# Mutational analysis of a minibinder against a DUF1062 domain-containing protein

The target is a DUF1062 domain-containing protein.

Target sequence: MRSSHWNRCTSVSETWVVVPTCLPTILRRCHRCASGRFRANGKFRVNANHKLLDAWLLALCNACGDTTKLTVLERMNVRSVQPEFLNLLHANDLGLAAELLQDPVVRRRNRIALDWDNAWRLDGGASDRPNRSDRPDWPDWPLPPQGESIEISVRFGARIPVRPDRLIAEGFGLSRAGVERLLAEGNLVSTVRLSGRLSGDFTFTLKR

Starting binder sequence: MNKEEMIKILEELMSQYTEPEFQELFNEMLEIIKKFDSLNEVDKEIAVGKFEELIEDVEMLAEELGLEFDLSALR

Computed backbone of the complex, before any changes:
Amino acid sequence: MRSSHWNRCTSVSETWVVVPTCLPTILRRCHRCASGRFRANGKFRVNANHKLLDAWLLALCNACGDTTKLTVLERMNVRSVQPEFLNLLHANDLGLAAELLQDPVVRRRNRIALDWDNAWRLDGGASDRPNRSDRPDWPDWPLPPQGESIEISVRFGARIPVRPDRLIAEGFGLSRAGVERLLAEGNLVSTVRLSGRLSGDFTFTLKR
Amino acid sequence: MNKEEMIKILEELMSQYTEPEFQELFNEMLEIIKKFDSLNEVDKEIAVGKFEELIEDVEMLAEELGLEFDLSALR
């Protein structure tokens, strides 16, 4: 490689922001019906007996409406619970509910998993610009011409796990199968794994 | 995610992480795989969700121990 052949590569740069929209779906077997999907709306139940507190986050079966309880505090000495935390429980704070569901200790204690697929949106992608007449005139959009690239910086408005293939599909207005093809053909280059779930900022590049 | 994908992921994780701290997590992942074909469709969905959370638990443990976490080879 000769140093005298340094050429500036043309790139287009965009920023996409993952923004939470609601609480995630809770995956747990319903004891009343055949469903395995629950929703929480931020309601807590707190019970005090002498100096011991119990607290639960309530969730309702998406199919039959039956209530399940997710343990938040179990026989905790009242002096060991911070007053601010107790105030948030009594206020039915949605932010606290979201934070608790994101805590792996809480999830393991309650034997639940989460599904975030319908609890976030992407600012700055194709859905934010439904009429894309101003994008580059590339016949194979979103693939840029040879020697050009699109660099996407993804930022998280909250630390929630999202599937990168769905995120990329929403950002470019593609099917998930379209994103899988881009991955298989080597058109998506990333310093982080693009499978599984991600909850922190990352950057990837789309190229031919 | 299907059973074959879960097996490949667990095999890759076990090859990358030989430290004893991971063994409980790997055992939990293996138990999901062993039971998978006997589950009805709702329980399969829940099991996939739990498996994906266990992958994150491996990542968190690796980070806590100062190890790198990389499954890019599996796509």
């Amino acid at each position: 490689m000769r140093s005298s052949h340094w050429n500036r590569c043309t790139s287009v740069s965009e920023t996409w922001v993952v923004v939470p929209t609601c609480l995630p779906t809770i995956l747990r077997r319903c004891h009343r019906c055949a469903s395995g999907r629950f929703r929480a709306n931020g309601k807590f139940r707190v019970n005090a007996n002498h100096k011991l507190l119990d607290a639960w986050l309530l969730a309702l079966c998406n199919a039959c409406g039956d209530t399940t309880k997710l343990t938040v505090l179990e026989r905790m000495n009242v002096r060991s619970v911070q007053p601010e935390f107790l105030n948030l429980l009594h206020a039915n704070d949605l932010g606290l509910a979201a934070e608790l569901l994101q805590d792996p200790v809480v999830r393991r204690r309650n034997r639940i998993a989460l599904d975030w697929d319908n609890a976030w949106r992407l600012d700055g992608g194709a859905s934010d610009r439904p009429n894309r007449s101003d994008r580059p005139d590339w016949p194979d959009w979103p693939l840029p011409p040879q020697g050009e690239s699109i660099e996407i910086s993804v930022r998280f408005g909250a630390r929630i796990p999202v599937r990168p293939d769905r995120l990329i599909a929403e950002g470019f207005g593609l099917s998930r199968a379209g994103v899988e093809r881009l991955l298989a053909e080597g058109n998506l280059v990333s310093t982080v794994r693009l499978s599984g779930r991600l909850s922190g900022d990352f950057t990837f590049t789309l190229k031919r | 995610m299907n059973k074959e994908e879960m097996i490949k992921i667990l095999e890759e994780l076990m090859s990358q992480y030989t430290e004893p701290e991971f063994q409980e997590l790997f055992n939990e992942m293996l138990e999901i795989i062993k039971k998978f074909d006997s589950l009805n469709e709702v329980d399969k969905e829940i099991a996939v969700g739990k498996f994906e959370e266990l992958i994150e638990d491996v990542e968190m443990l690796a980070e806590e121990l100062g190890l790198e976490f990389d499954l890019s080879a599996l796509r």

All structures and binding outcomes below are computational estimates, and none has been measured.

## 1. Glu53Gly/Leu71Tyr

With Glu53Gly/Leu71Tyr installed, the binder is predicted to be superior to the starting design and becomes the incumbent. In the binder's third helix, Glu53 had formed a salt bridge with target Arg107, packed against target Ala113 and hydrogen-bonded to the backbone of target Leu114. Glycine only grazes Arg107, and Tyr71, in a loop, makes no steady contact, so neither site explains the gain directly. The pose shifts, however: binder Lys50 now meets Ala113, while binder Glu56 pairs with target Arg159 and hydrogen-bonds to target Ser199.

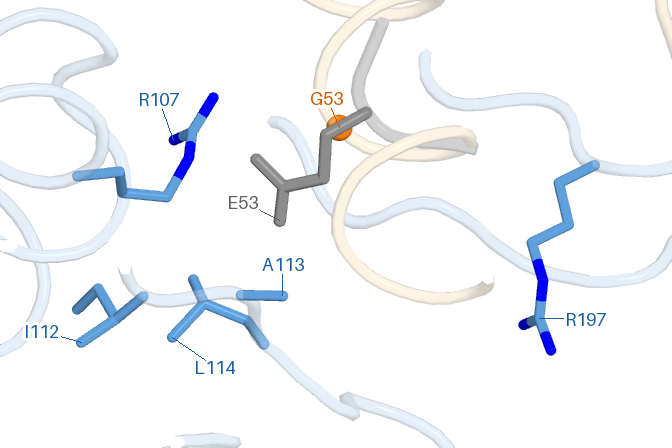
Glu53Gly beside target Arg107, Ala113 and Leu114, with the old side chain in gray, the new in orange and target residues in blue. Here and below, any dashes link polar atoms that lie close in one sampled model; only those that persist from model to model count as bonds in the text.

## 2. Asp43Tyr/Ser72Glu

Applied to the incumbent, Asp43Tyr/Ser72Glu strongly disfavors predicted binding and is dropped. Asp43, in helix 3, had formed a salt bridge with target Arg29, and the loop residue Ser72 had rested against target Arg193. The candidate has no reliable docked structure. Replacing a small acid with a bulky neutral ring beside an arginine is a plausible cause.

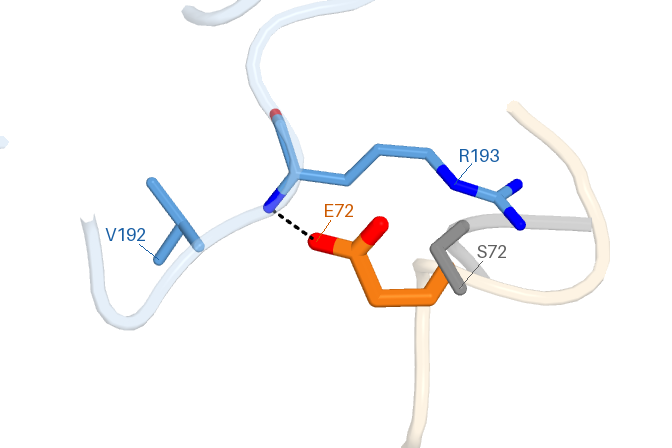
Ser72Glu with target Val192 and Arg193.

## 3. Ile46Lys/Arg75Thr

Ile46Lys/Arg75Thr greatly reduces predicted target engagement, and the incumbent stands. Ile46, in helix 3, had packed against target Leu27, Arg28 and Arg29, while the terminal Arg75 had lain against target Gly196 and Arg197, hydrogen-bonding to the latter's backbone. No trustworthy pose emerges. Lysine would bring positive charge to a packing site flanked by arginines, which is probably unfavorable.

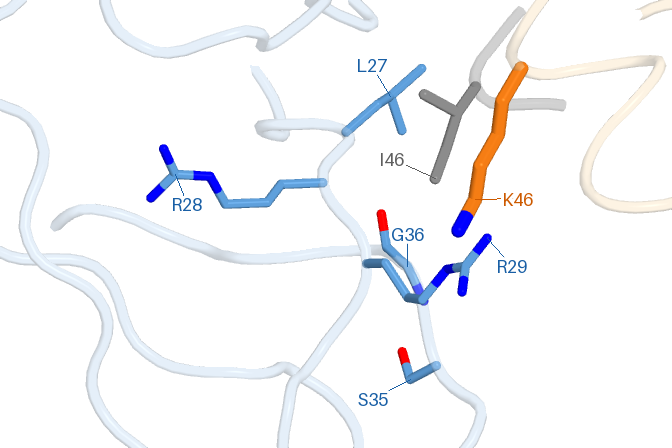
Ile46Lys, overlaid on the incumbent's pose, with target Leu27, Arg28 and Arg29.

## 4. Glu28Asn/Ile46Leu

Modelled binding deteriorates sharply with Glu28Asn/Ile46Leu, which is not retained. Asparagine removes the charge with which Glu28, in helix 2, paired with target Arg108. Leucine keeps position 46 hydrophobic but moves the side-chain branch, which may spoil the fit against target Leu27 to Arg29. The complex is too uncertain to show which matters more.

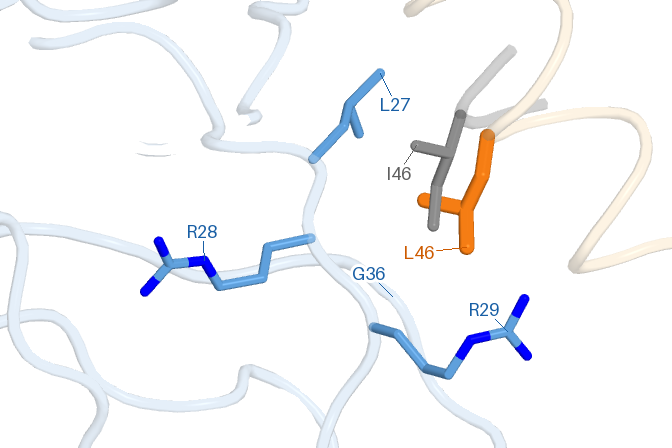
Ile46Leu with target Leu27, Arg28, Arg29 and Gly36.

## 5. Val42His/Glu52Thr

Val42His/Glu52Thr appears highly detrimental to predicted binding and is discarded. Both sites are in helix 3: Val42 had brushed the target loop from Ala34 to Gly36, and Glu52 had formed a salt bridge with target Arg197. The binder can no longer be placed with confidence. Threonine lacks glutamate's charge and reach, and histidine may crowd the loop.

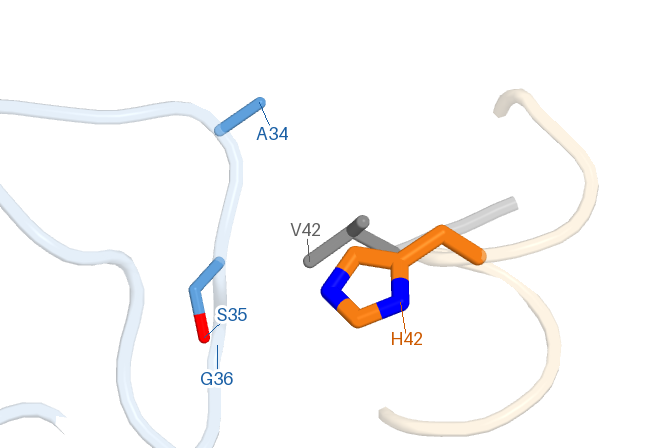
Val42His, superimposed on the incumbent's pose, with target Ala34, Ser35 and Gly36.

## 6. Glu28Arg/Glu59Trp

The binder bearing Glu28Arg/Glu59Trp is expected to stick far less well than the incumbent and is set aside. Position 28 now matches the charge of its former partner, target Arg108. Glu59, in helix 3, had only skimmed target Arg159 and Ser199. No dependable pose is found, perhaps because the binder sheds negative charge opposite an arginine-rich surface, or because tryptophan is too large.

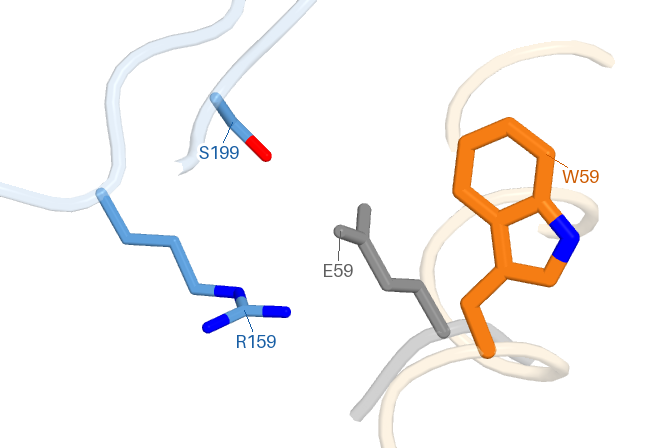
Glu59Trp, laid onto the incumbent's pose, with target Arg159 and Ser199.

## 7. Glu28Leu/Glu56Lys

With Glu28Leu/Glu56Lys installed, the binder is predicted to be far inferior, leaving the incumbent in place. Leucine cannot form a salt bridge with target Arg108. Lysine reverses the charge at position 56, where glutamate had engaged target Arg159 and Ser199. The docking is unresolved, but repulsion from Arg159 is a reasonable explanation.

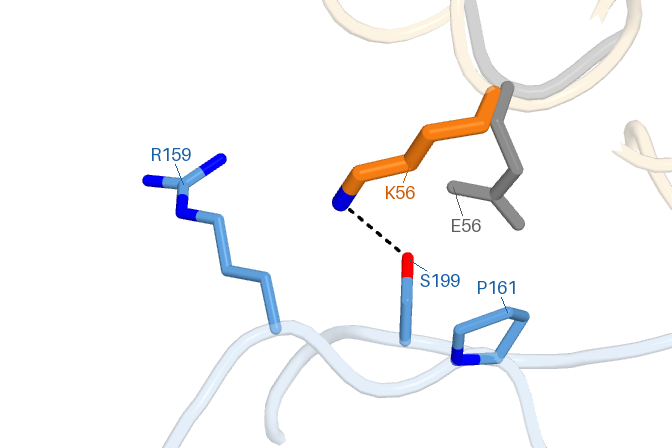
Glu56Lys with target Arg159, Pro161 and Ser199.

## 8. Glu45Asp/Ile46Leu

Glu45Asp/Ile46Leu heavily disfavors computed binding and is not adopted. Glu45, in helix 3, had formed a salt bridge with target Arg37 while sitting near the like-charged target Asp115. Aspartate keeps the charge but may fall short of Arg37, and leucine again reshapes the packing at position 46. Although both mutations are conservative, no credible pose results.

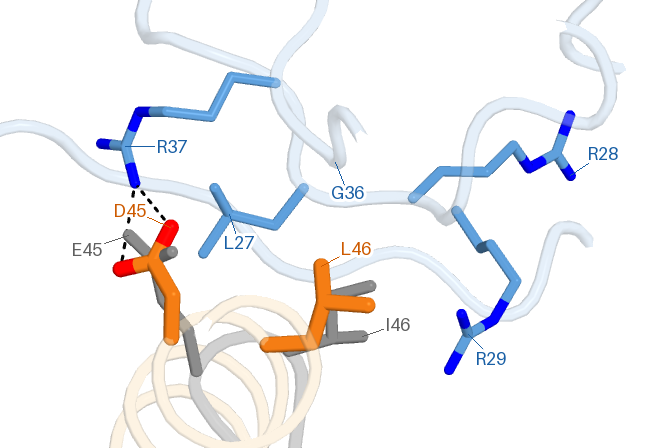
Glu45Asp and Ile46Leu with target Leu27, Arg28, Arg29 and Arg37.

## 9. Glu28Lys/Arg75Tyr

Glu28Lys/Arg75Tyr leaves predicted engagement comparable to that of the incumbent, which is kept. Lys28 gives up the salt bridge to target Arg108, and Tyr75 keeps contact with target Gly196 but not Arg197. Binder Gly53 and Glu56 gain polar contacts with target Arg107, possibly offsetting these losses and others at binder Lys50, Glu56 and Asp57.

Glu28 and Arg75 thus seem replaceable here. By inference, the mutations at positions 46, 56 and 59 are the likelier liabilities in candidates 3, 4, 6 and 7.

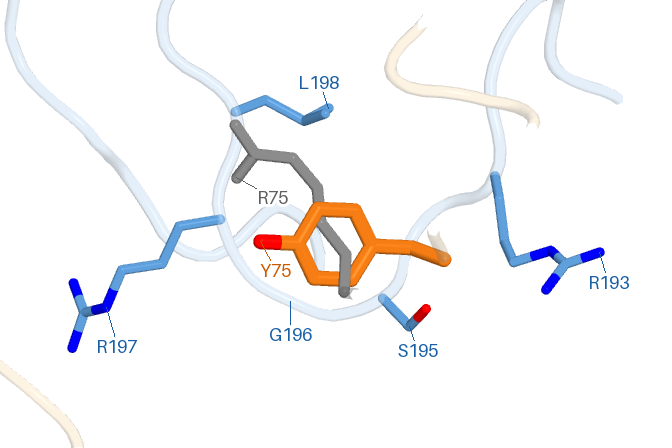
Arg75Tyr with target Arg193, Gly196 and Arg197.

## 10. Val42Leu/Ile46Leu

Predicted binding falls steeply with Val42Leu/Ile46Leu, and the incumbent is unchanged. Leucine adds bulk where Val42 had lightly touched target Ala34 to Gly36, and the model cannot settle on a pose. Ile46Leu has now accompanied a large decline with three different partners. It is never tested alone, but the pattern suggests that target Leu27 to Arg29 favors isoleucine's particular shape.

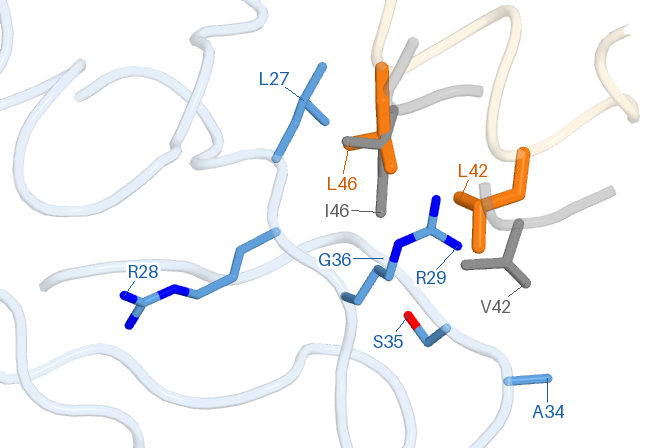
Val42Leu and Ile46Leu with target Leu27 to Arg29 and Ala34 to Gly36.

## 11. Gly53Leu/Met60Tyr

Gly53Leu/Met60Tyr appears severely detrimental to modelled binding and is rejected. Gly53 had left room beside target Arg107, and Met60, further along helix 3, had packed against target Pro104 and Arg159. The candidate's placement is unreliable. Leucine adds bulk with no charge to complement Arg107, while a rigid tyrosine ring may not fit where flexible methionine did.

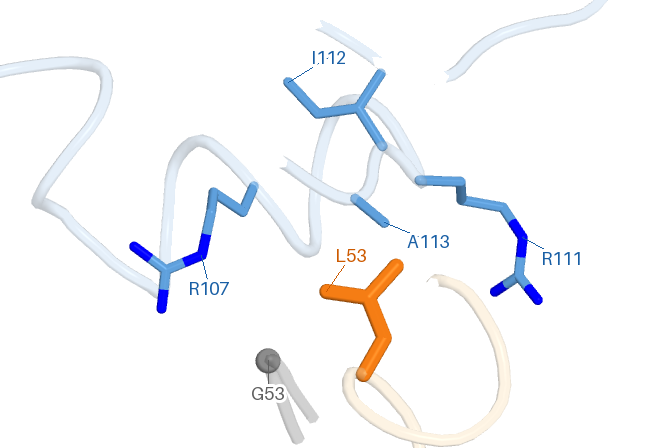
Gly53Leu with target Arg107, Arg111, Ile112 and Ala113.

## 12. Lys50Met/Ser72Glu

The binder bearing Lys50Met/Ser72Glu is predicted to stick better and becomes the incumbent. Met50, in helix 3, keeps the contact with target Ala113 and adds packing against target Arg111. An uncharged chain of similar length probably lies alongside arginine more easily than lysine does. Glu72 trades contact with target Arg193 for a faint touch on target Val192, and binder Asp57 leaves target Pro104. Because Ser72Glu is tolerated here, Asp43Tyr becomes the main suspect in candidate 2.

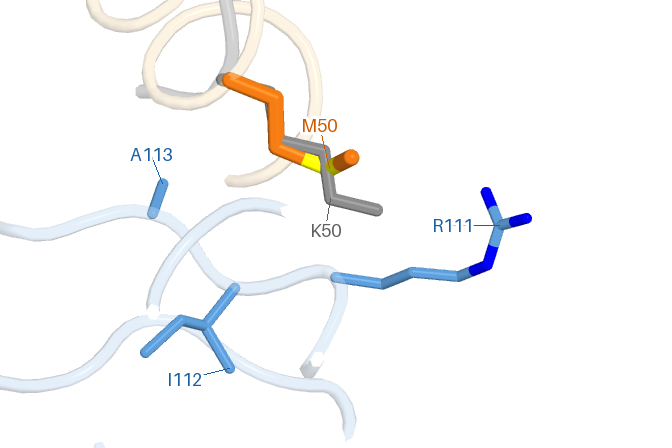
Lys50Met with target Arg111, Ile112 and Ala113.

## 13. Glu45Tyr/Glu56Ala

With Glu45Tyr/Glu56Ala installed, the binder is expected to be inferior and is not carried forward. Tyr45 packs against target Leu27 and hydrogen-bonds to target Arg37, but forfeits the salt bridge. Glu56, which in this incumbent rests on target Pro161, becomes an alanine with no lasting contact. The new aromatic packing apparently does not repay the lost charge and reach.

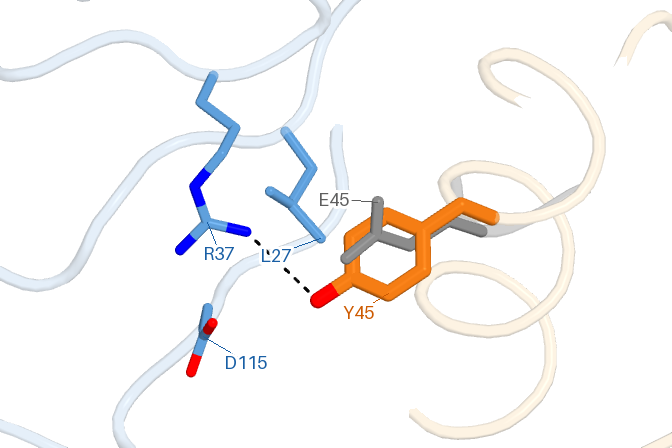
Glu45Tyr with target Leu27, Arg37 and Asp115.

## 14. Asp43Gln/Gly53Gln

Applied to the incumbent, Asp43Gln/Gly53Gln markedly disfavors predicted binding and is dropped. Gln43 only grazes target Arg29, losing the salt bridge. Gln53 packs against target Arg107 and Ala113 and hydrogen-bonds to the backbone of target Ile112 and Leu114, so added contacts do not guarantee a better prediction. Together with candidate 2, this suggests that position 43 needs its negative charge, though a cost from Gln53 cannot be excluded.

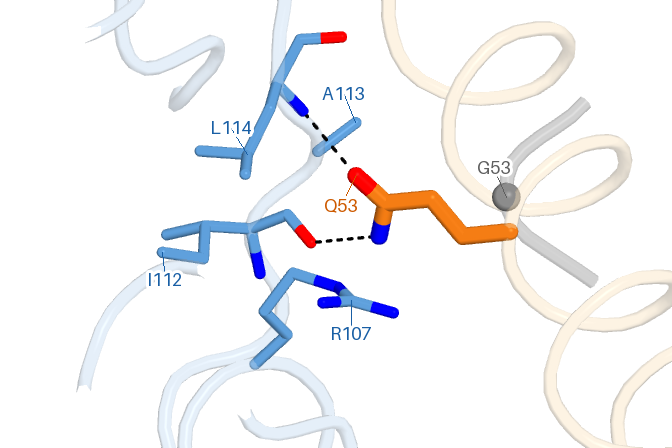
Gly53Gln with target Arg107, Ile112, Ala113 and Leu114.

## 15. Met50Lys/Asp57Glu

Met50Lys/Asp57Glu reduces computed engagement, so the incumbent remains. Restoring lysine loosens the packing against target Arg111 and Ala113 to a glancing contact. In helix 3, Asp57 had paired with target Arg107; the longer glutamate pairs with target Arg108 instead and reaches target Pro104, while binder Glu56 takes up Arg107. The decline is consistent with a preference for Met50, although the rearranged salt bridges may contribute.

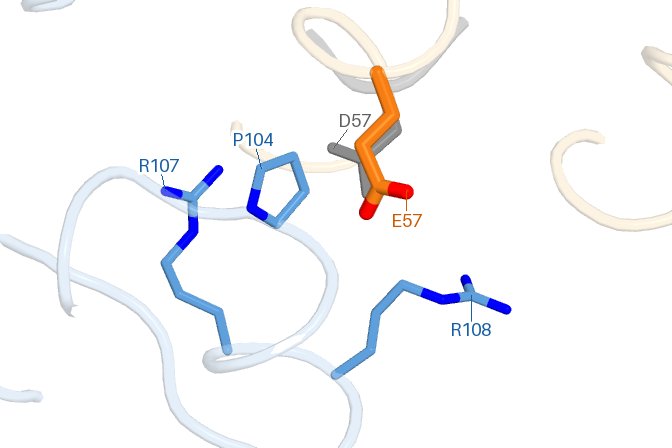
Asp57Glu with target Pro104, Arg107 and Arg108.

## 16. Gly53Glu/Glu56Tyr

Predicted binding improves with Gly53Glu/Glu56Tyr, and this candidate becomes the incumbent. Glu53 recovers its original salt bridge to target Arg107, packing against target Ala113 and hydrogen bond to the backbone of target Leu114. Tyr56 extends beyond target Pro161 to pack against target Arg197 and Ser199, also hydrogen-bonding to the serine. Its ring offers a broad surface, and its hydroxyl a polar tip.

The pose shifts, adding packing by binder Glu28 on target Arg108 and by binder Val42 and Asp43 on target Arg29, while binder Met60 leaves target Pro104. The mutations cannot be credited separately, but the result suggests that glycine was not itself required at position 53.

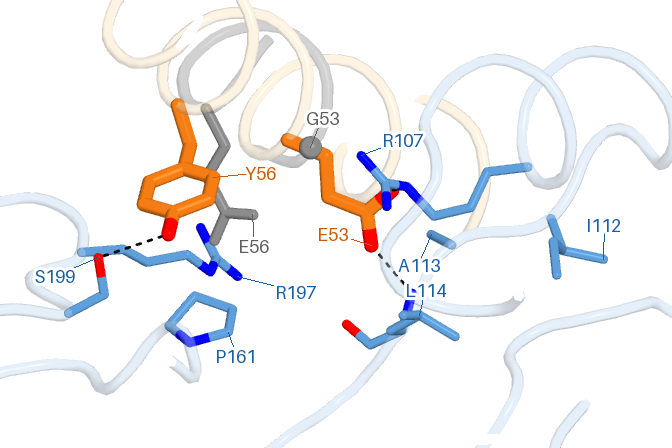
Gly53Glu and Glu56Tyr with target Arg107, Ala113, Leu114, Pro161, Arg197 and Ser199.

## 17. Glu31Lys/Glu52Ala

Glu31Lys/Glu52Ala appears strongly detrimental to predicted binding and is discarded. Position 31, in helix 2, has no steady target contact before or after, whereas Ala52 loses the salt bridge to target Arg197. Elsewhere, binder Glu28 loses its salt bridge to target Arg108, and packing by binder Asp43 and Asp57 recedes. As in candidate 5, removing Glu52 accompanies a large decline, though Lys31 may add long-range repulsion.

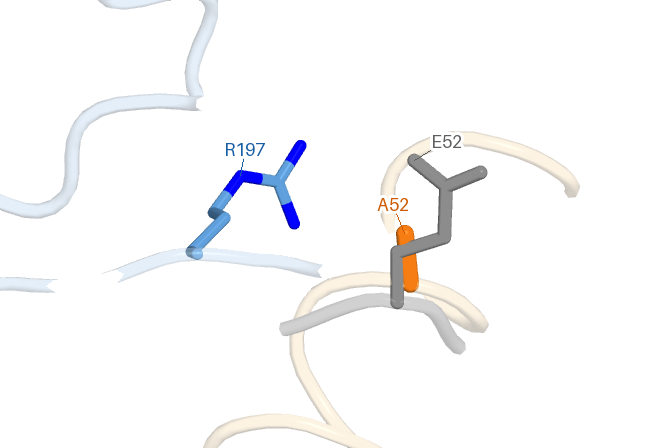
Glu52Ala with target Arg197.

## Final design and target preferences

Candidate 16 is the best design overall, with a confidently modelled interface and far better predicted binding than the start. It carries Lys50Met/Glu56Tyr/Leu71Tyr/Ser72Glu, with position 53 back at glutamate.

Final binder sequence: MNKEEMIKILEELMSQYTEPEFQELFNEMLEIIKKFDSLNEVDKEIAVGMFEELIYDVEMLAEELGLEFDYEALR

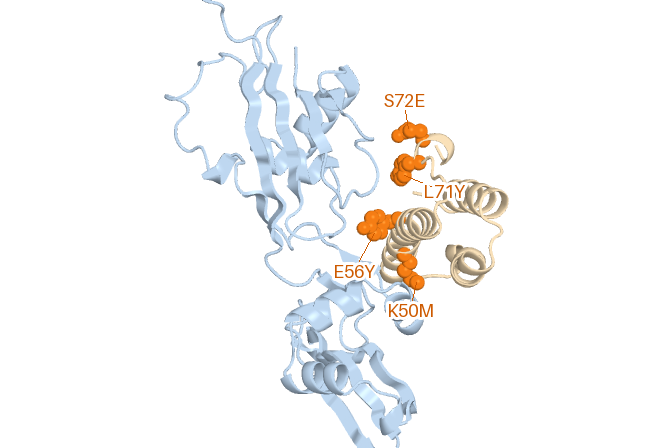
The final complex, with the target in pale blue, the binder in pale orange and side chains that differ from the start as orange spheres.

The predictions favor an acidic third helix facing the target's arginines. Binder Asp43 pairs with target Arg29, Glu45 with Arg37, Glu52 with Arg197, and Glu53 and Asp57 with Arg107. Support is strongest for acids at positions 43 and 52, and for glutamate at 45, although mutations were always tested in pairs. Binder Glu59 and Glu63 extend the pattern to target Arg193 and Arg159, while the pairing of Glu28 with target Arg108 seems less essential.

Among these charges, the predictions favor well-fitted neutral side chains: isoleucine at 46 against target Leu27 to Arg29, methionine at 50 against target Arg111 to Ala113, and tyrosine at 56 against target Pro161, Arg197 and Ser199. At the edges, binder Leu25 and Ile32 pack against target Arg108 and Arg111, Tyr71 lies along target Arg193, Ser195 and Gly196, and Glu72 hydrogen-bonds to Ser195.

The predictions argue against neutralizing the acids at 43, 45 and 52, placing lysine at 46, 50 or 56, and exchanging Ile46 even for leucine. More tentatively, they disfavor larger side chains at 42, 59 and 60, and leucine or glutamine at 53.